The surface that the binder covers on this archaeal single-stranded DNA-binding protein combines a strand rich in basic residues, a neighbouring strand bearing a tryptophan, and a helical face of mixed charge. The binder is an antibody Fv. All structures and effects described here are computed, and none has been confirmed by experiment.

Target sequence: MKKNKQEYETNETLVVVEERVGNTPEKKFRAGAVSATVWANRGQNQQGEPTEYKTISLERNYTDKEGKWQSTNSFRVNDLPKAKLVLEKAYEFLVLSA

Starting design: VH: EVQLQESGAELMKPGASVKISCKATGYNFIKYNIEWIKQRPGHSLEWIGEIFPLYLLTYYNEKVKGKVTFTADASSNTAYMQLSSLTSEDSAVYYCARLEGGESYWGQGTTLTVSS VL: DIELTQSPATLSVTPGDSVSLSCRASQSVNADLHWYQQKSHESPRLLIKYSKQLESGIPSRFSGSGSGTDFTLSINSVETEDFGVYFCQQEAAETITFGGGTKLDIK

A model of the two together, with the target as the first chain:
């Protein structure tokens, strides 16, 4: 019996890509095809009171054989300088914002 | 204040080359993309491409490949766009802009007129 | 490239009217769509970022909605300063594209 708490797999052995639902991004940092997106999320503390917390998604965009854009969390070595940069900018945004 | 100041209007003959400048003030120039956008009279905005000055990473719209070259000079906080082999279809207003992450800082536009 | 199709091309209204401008993408752009206003001989001005987020300093009569492929800019009670051309722009793909624009004219 599988628990869906982590939501990483299907019964048909397909890799499931988790998508953001319902919210717009707070801020997106780009370096070519590589981006870091800051999301504002809603949750609850231990007392059940509403809270807000931030997460960052890091993606590489590419165009598939059919001409459609896609995203991946897999990076090649030449993508890494761009990934480092956008993560640094996202971190600075989160810790230096008033 | 973030400001982008472009070079002045240009009147050029077909076949020539021109270099448009975009001087940035009020922010850390090398850490942000500069976008270049073309607008012909009565037409929409057309993205030409971008330069990331820290690494001099360029990305061009495929439609302008071979026509356009981006450069940047960190010591003067200035980005450049060079257009070569000018034709009348290059007559337009050219903007530099900082658009990353939903930000919107635009130069005042550089009018290029290519006329025989 | 992701094509952005704006409609109508021109919209003639009287101040005080409420209007909606459409932008449709050829592929999903999620929420990475922005709206600009451009007046004659001026640089574009950002109104709405990420489909729905009103830019600082923009009047609250402007609002945005949509996700994926279909997006709307709404202006509640148009004022004379609102006349101009409105563009949508996507930032989802590795290339940036703009819509063809909607001209908002006084009737």
């Amino acid at each position: 019996m599988k628990k869906n708490k982590q939501e990483y797999e299907t019964n048909e052995t397909l890799v499931v890509v988790e998508e953001r639902v319902g919210n717009t991004p707070e801020k997106k940092f780009r370096a070519g095809a590589v981006s870091a997106t800051v999301w504002a999320n809603r949750g609850q503390n231990q007392q059940g009171e509403p809270t807000e917390y931030k997460t960052i998604s890091l993606e590489r965009n590419y165009t598939d054989k059919e001409g459609k854009w896609q995203s991946t969390n897999s990076f090649r070595v030449n993508d890494l300088p761009k990934a480092k940069l956008v993560l640094e900018k996202a971190y600075e945004f989160l810790v230096l914002s008033a | 204040e973030v400001q982008l100041q472009e070079s002045g209007a240009e009147l050029m003959k077909p076949g020539a080359s021109v270099k448009i400048s975009c001087k940035a003030t009020g922010y850390n120039f090398i850490k942000y993309n500069i976008e270049w956008i073309k607008q012909r009279p009565g037409h929409s905005l057309e993205w030409i491409g971008e330069i990331f000055p820290l690494y001099l990473l360029t990305y061009y719209n495929e439609k302008v490949k071979g026509k356009v070259t981006f450069t940047a000079d960190a010591s003067s906080n200035t980005a450049y766009m060079q257009l070569s082999s000018l034709t009348s279809e290059d007559s337009a207003v050219y903007y530099c802009a900082r658009l990353e992450g939903g930000e919107s800082y635009w130069g005042q536009g550089t009018t290029l007129t290519v006329s025989s | 490239d992701i094509e952005l199709t704006q409609s109508p091309a021109t919209l003639s209204v009287t101040p005080g009217d409420s209007v909606s401008l459409s932008c449709r993408a050829s592929q999903s752009v999620n929420a990475d769509l922005h709206w600009y206003q451009q007046k004659s001989h001026e640089s574009p001005r950002l109104l709405i970022k990420y489909s729905k987020q009103l830019e600082s300093g923009i009047p609250s009569r402007f609002s945005g909605s949509g996700s994926g492929t279909d997006f709307t800019l709404s202006i509640n009670s148009v004022e004379t300063e609102d006349f101009g051309v409105y563009f949508c722009q996507q930032e989802a793909a590795e290339t940036i594209t703009f819509g063809g624009g909607t001209k908002l004219d006084i009737k």

Numbering runs sequentially along each chain. Binder residues are marked heavy or light, and the others belong to the target. At the start, heavy Glu35 and Glu50 form salt bridges with Arg30, heavy Glu103 with Lys27, and light Asp32 with Lys28. The heavy chain also meets the helical face, while the light chain gathers around Trp69. Each mutant is compared with the parent sequence, the best design up to that point.

With glutamine in place of heavy Tyr55, predicted binding is essentially unchanged. The CDR-H2 tyrosine only grazes Pro81, and glutamine is equally marginal against Leu85. Elsewhere, heavy Phe52 gains contact with Arg30 and Ala31, while links to Glu88 and Trp69 lapse. The parent sequence stays.

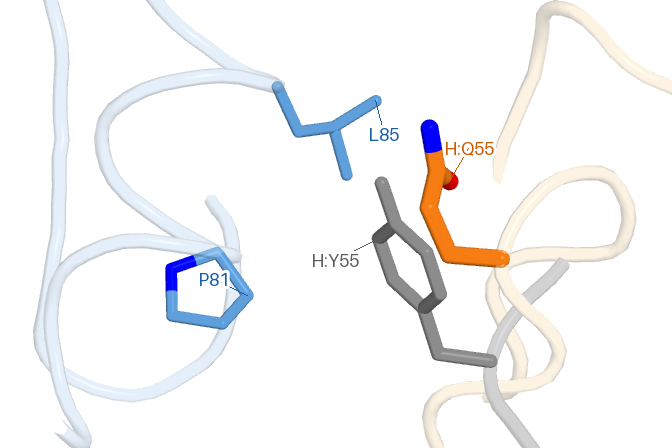
Glutamine in place of heavy Tyr55 near Pro81 and Leu85, with the old side chain gray, the new one orange and target residues blue. Throughout, dashed lines are the polar contacts of just the one model drawn; the discussion ignores those that don't recur across predictions.

Leucine in place of light Asn30, together with serine in place of light Gln53, leaves the model's assessment about level. The asparagine's faint touch on Trp69 and the glutamine's hydrogen bond to the Pro25 backbone both disappear, while heavy Tyr55 settles against Pro81. The lost contacts seem dispensable, but neither edit is kept.

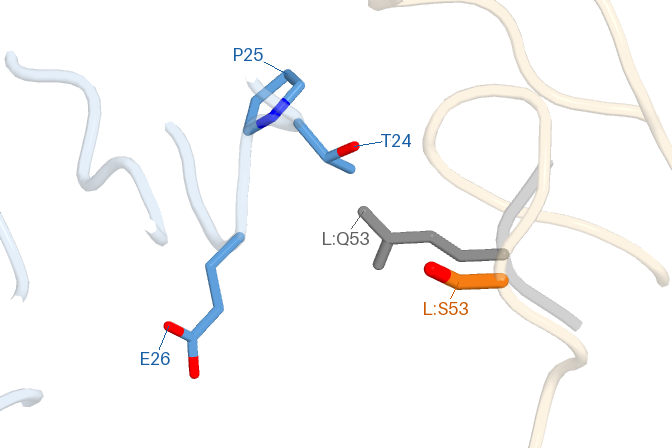
Serine in place of light Gln53, beside Thr24, Pro25 and Glu26.

Histidine in place of light Tyr50 is predicted to diminish binding. This CDR-L2 tyrosine lies against Pro25, Lys27 and Lys28 and hydrogen-bonds to the Lys28 backbone. The mutant cannot be placed reliably on the target, perhaps because the smaller ring offers less surface and less reach.

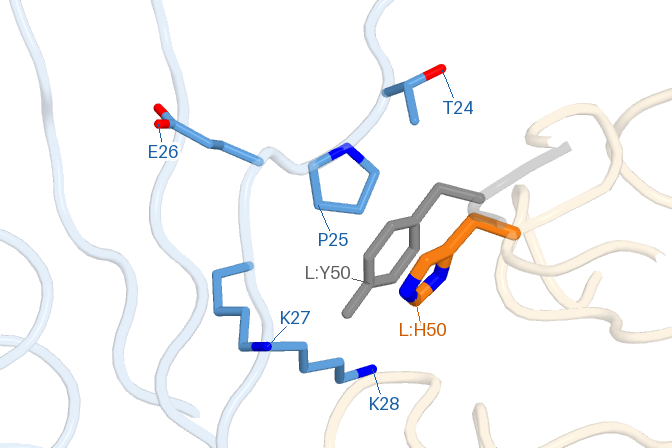
Histidine in place of light Tyr50, with the target strand from Thr24 to Lys28.

A mutant with threonine in place of heavy Gly101 is less likely to bind, by the model. The CDR-H3 glycine makes a backbone-to-backbone hydrogen bond with Lys28, and with threonine no dependable complex emerges. A side chain may crowd this close approach or disfavor the loop shape it needs.

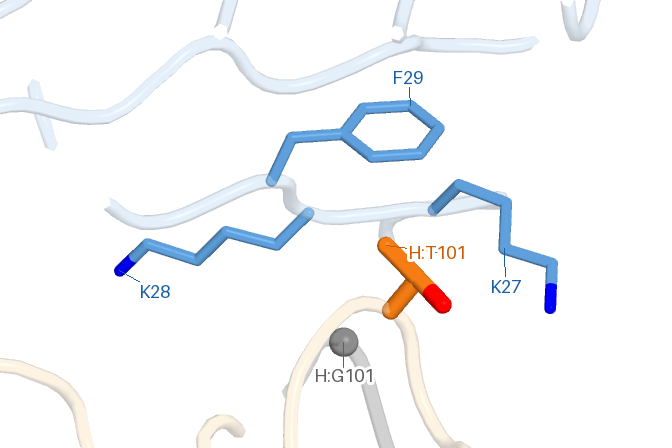
Threonine in place of heavy Gly101, next to Lys27, Lys28 and Phe29.

Tyrosine in place of both heavy Asn33 and heavy Glu100 lowers predicted binding. Both original residues hydrogen-bond to the Arg30 backbone, and the glutamate also rests on Phe29 and pairs with Lys89. The mutant's position is uncertain. Bulky rings may fit poorly in this polar site, although the effects of the edits cannot be separated.

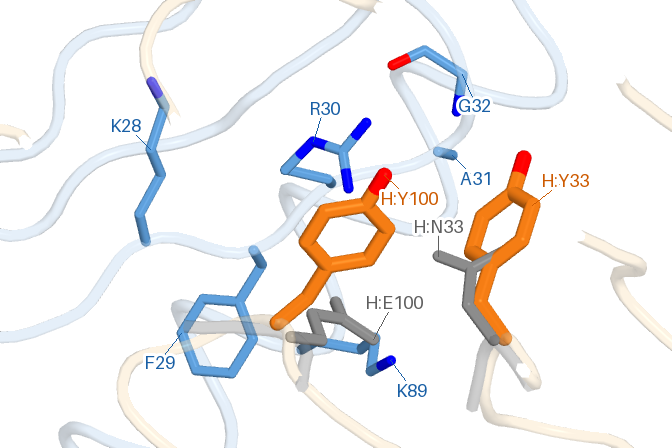
Tyrosines in place of heavy Asn33 and Glu100, overlaid on the parent pose near Phe29, Arg30 and Lys89.

Leucine in place of heavy Lys31 makes the design less likely to bind, by the model. The CDR-H1 lysine forms salt bridges with Glu88 and Glu92, along with a backbone hydrogen bond to Lys89. Leucine yields no trustworthy arrangement, plausibly because it leaves the acidic patch without a positive partner.

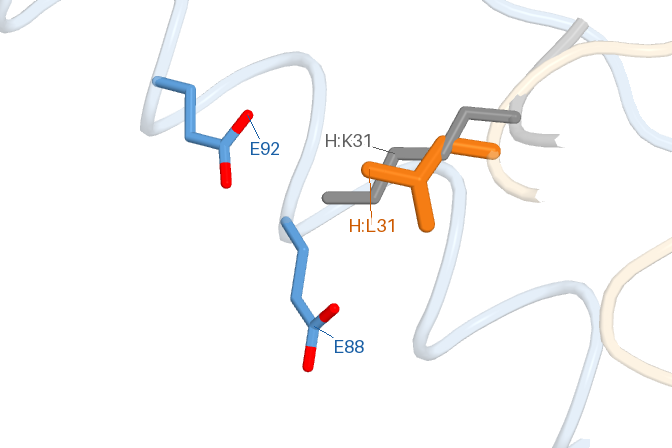
Leucine in place of heavy Lys31, facing Glu88 and Glu92.

Combining glutamine in place of heavy Glu100 with lysine in place of light Asp32 is predicted to diminish binding. The edits remove the acidic partners of Lys89 and Lys28, and the model finds no settled pose. The new lysine could also repel Lys28, so charge is a reasonable explanation, though neither edit is tested alone.

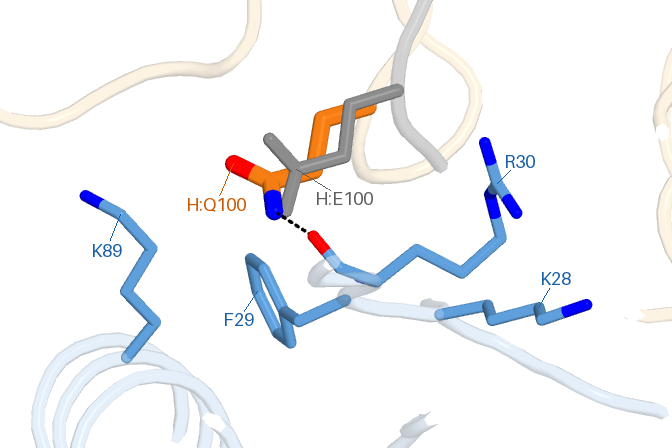
Glutamine in place of heavy Glu100, among Lys28, Phe29, Arg30 and Lys89.

With serine in place of light Tyr50, binding is expected to weaken, and the docking is unreliable. Serine retains a hydroxyl but is too short to span Pro25, Lys27 and Lys28 as tyrosine does. Taken with the histidine result, this suggests that the site needs the full ring and its reach to the Lys28 backbone.

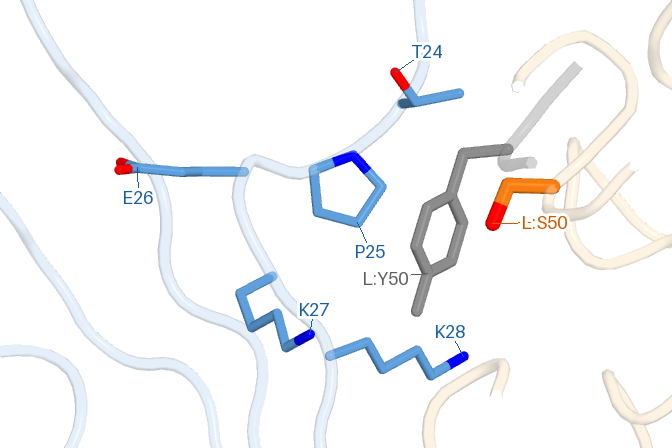
Serine in place of light Tyr50, alongside Thr24 through Lys28.

Tryptophan in place of heavy Glu100, paired with lysine in place of light Asp32, gives a mutant that is less likely to bind, by the model. Its placement is unresolved. An indole might cover Phe29, but it cannot replace the salt bridge to Lys89, and the charge opposite Lys28 is again reversed. Either edit could be responsible. The starting design remains the parent sequence.

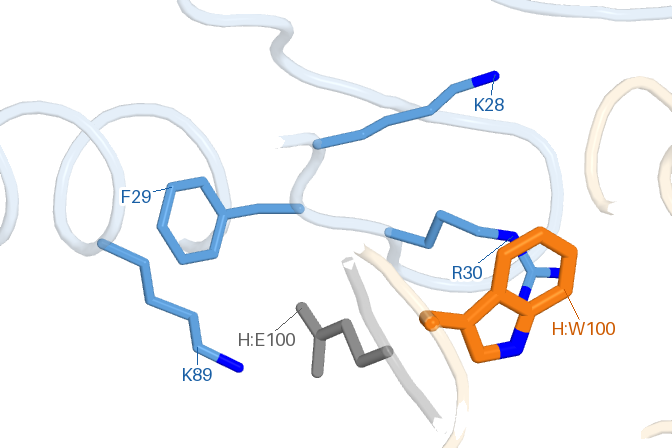
Tryptophan in place of heavy Glu100, overlaid on the parent pose with Lys28, Phe29, Arg30 and Lys89.

Leucine in place of light Ile96 is predicted to boost binding greatly. The CDR-L3 isoleucine scarcely reaches Arg30, whereas leucine nestles against it. Moving the branch one carbon outward probably improves the fit to the arginine, whose charge is already met by nearby glutamates. The wider interface also shifts. Heavy Phe52 meets Lys89, heavy Tyr59 meets Ala31, and heavy Glu100 gains a backbone hydrogen bond to Lys27. Heavy Lys31 loses its bonds to Glu88 and Lys89, and light Gln27 its bond to Gly67. This mutant becomes the parent sequence.

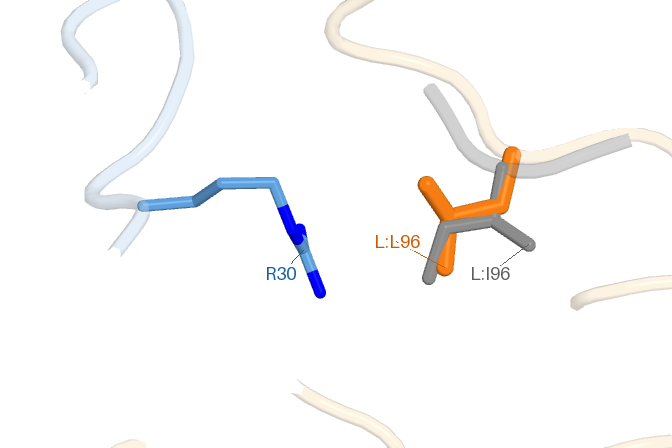
Leucine in place of light Ile96 beside Arg30, with the old binder overlaid on the new pose.

With glutamine in place of light Ala31, the design is more likely to bind, by the model. The CDR-L1 alanine merely brushes Pro25, while glutamine lies against its ring. The longer side chain presumably fills a gap at the edge of the interface, where its amide can remain in polar surroundings. The edit is carried forward.

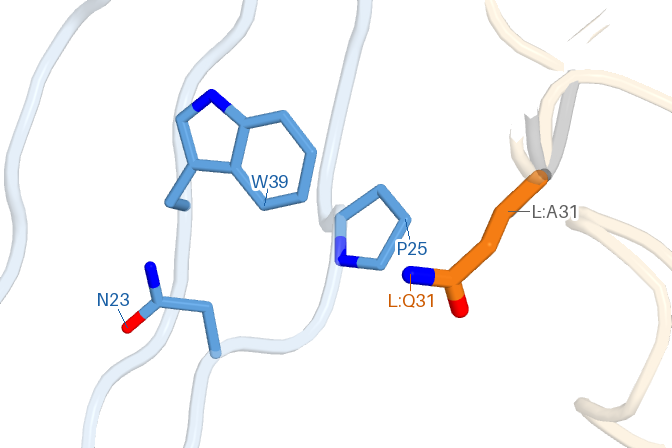
Glutamine in place of light Ala31, with Asn23, Pro25 and Trp39.

Lysine in place of heavy Gly101 is predicted to diminish binding sharply. No credible pose survives to preserve the glycine's backbone bond with Lys28. As with threonine, lack of room or an altered loop shape is a likely cause, and positive charge near Lys27 and Lys28 may add to the cost.

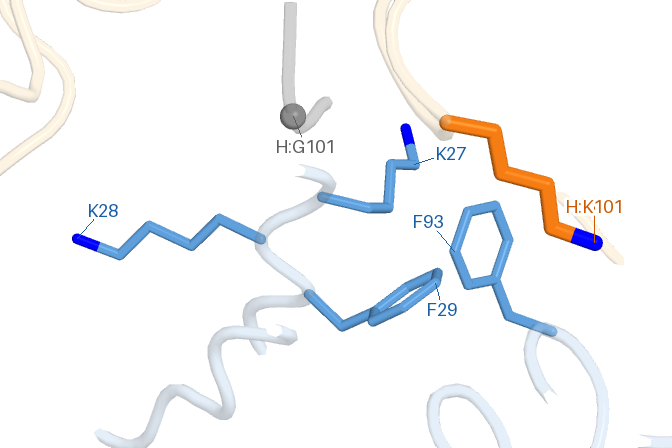
Lysine in place of heavy Gly101, overlaid on the parent pose near Lys27, Lys28, Phe29 and Phe93.

Leucine in place of heavy Phe52, together with glutamine in place of light Glu94, is predicted to boost binding. Leucine keeps the phenylalanine's contact with Leu85 but exchanges Lys89 for Ala31. Glutamine covers Gly32, Ala33 and Trp69 just as glutamate does. Heavy Lys31 regains Glu88 and Lys89 and touches Leu85, though it gives up Glu92, and heavy Tyr59 withdraws from Ala31 and Gly32. A compact aliphatic group and a neutral amide may each suit their largely nonpolar neighbours, but the gain belongs to the pair. Both enter the parent sequence.

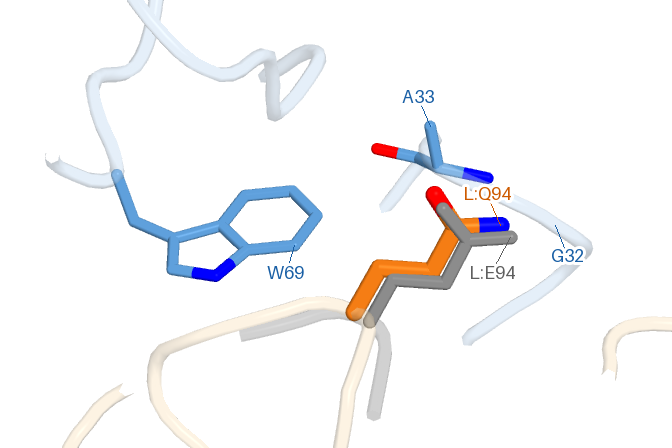
Glutamine in place of light Glu94, against Gly32, Ala33 and Trp69.

Serine in place of light Ala93 makes little difference to predicted binding. Both small residues sit against Trp69, and the hydroxyl finds no evident new partner. Alanine is retained.

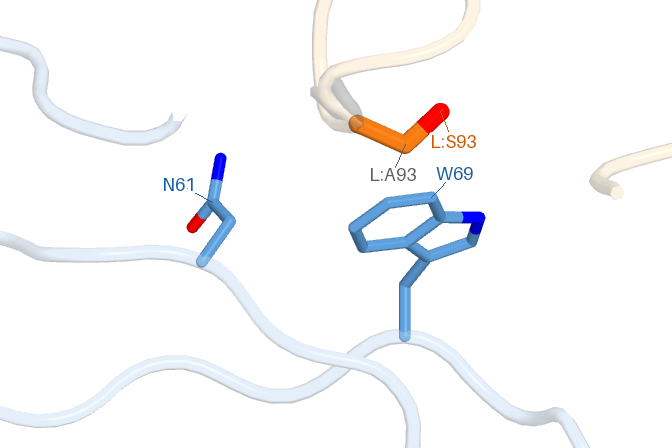
Serine in place of light Ala93, near Asn61 and Trp69.

With leucine in place of heavy Tyr55, the design is about as likely to bind, by the model. In this parent sequence the tyrosine rests on Pro81 and hydrogen-bonds to its backbone, whereas leucine contacts Lys82 and Leu85. Heavy Lys31 recovers Glu92 but leaves Leu85. These exchanges appear to balance, and tyrosine stays.

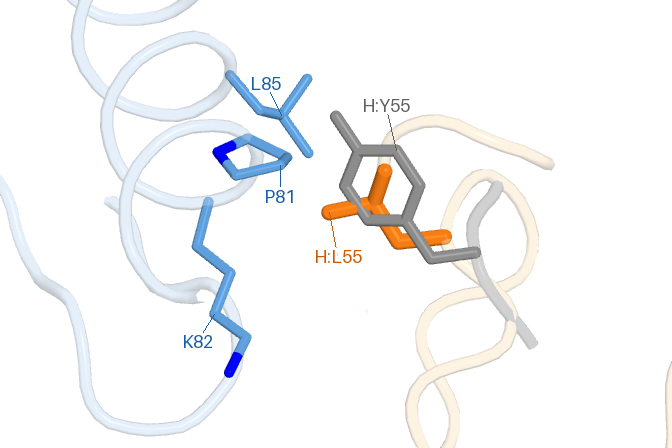
Leucine in place of heavy Tyr55, with Pro81, Lys82 and Leu85.

The best design overall carries leucine at heavy 52 and light 96, and glutamine at light 31 and light 94. By the model, it is far more likely to bind than the starting design, and its interface is predicted with confidence.

Final design: VH: EVQLQESGAELMKPGASVKISCKATGYNFIKYNIEWIKQRPGHSLEWIGEILPLYLLTYYNEKVKGKVTFTADASSNTAYMQLSSLTSEDSAVYYCARLEGGESYWGQGTTLTVSS VL: DIELTQSPATLSVTPGDSVSLSCRASQSVNQDLHWYQQKSHESPRLLIKYSKQLESGIPSRFSGSGSGTDFTLSINSVETEDFGVYFCQQEAAQTLTFGGGTKLDIK

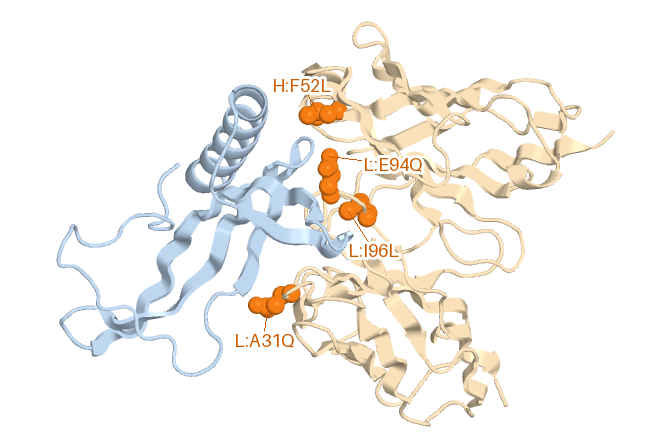
The final complex, with the target pale blue, the binder pale orange and side chains that differ from the start as orange spheres.

The predictions favor a binder that meets the basic strand with acidic side chains and close packing. Arg30 is paired with heavy Glu35, heavy Glu50 and light Glu91, with leucine preferred to isoleucine at light 96. Lys27 takes heavy Glu103, and Lys28 takes light Asp32. Along the same strand, the model prefers tyrosine at light 50, glycine at heavy 101, and glutamine over alanine at light 31, where it covers Pro25 and, in the final design, hydrogen-bonds to the Asn23 backbone.

On the helical face, the favored partners are heavy Lys31 for the Glu88 and Glu92 patch and heavy Glu100 for Lys89. Leucine at heavy 52, against Leu85, and glutamine at light 94, against Trp69, are supported as a pair. Heavy 55 and light 93 tolerate the substitutions tried. The predictions argue against a side chain at heavy 101, a smaller residue at light 50, a nonpolar one at heavy 31, and replacing heavy Glu100 together with either heavy Asn33 or light Asp32.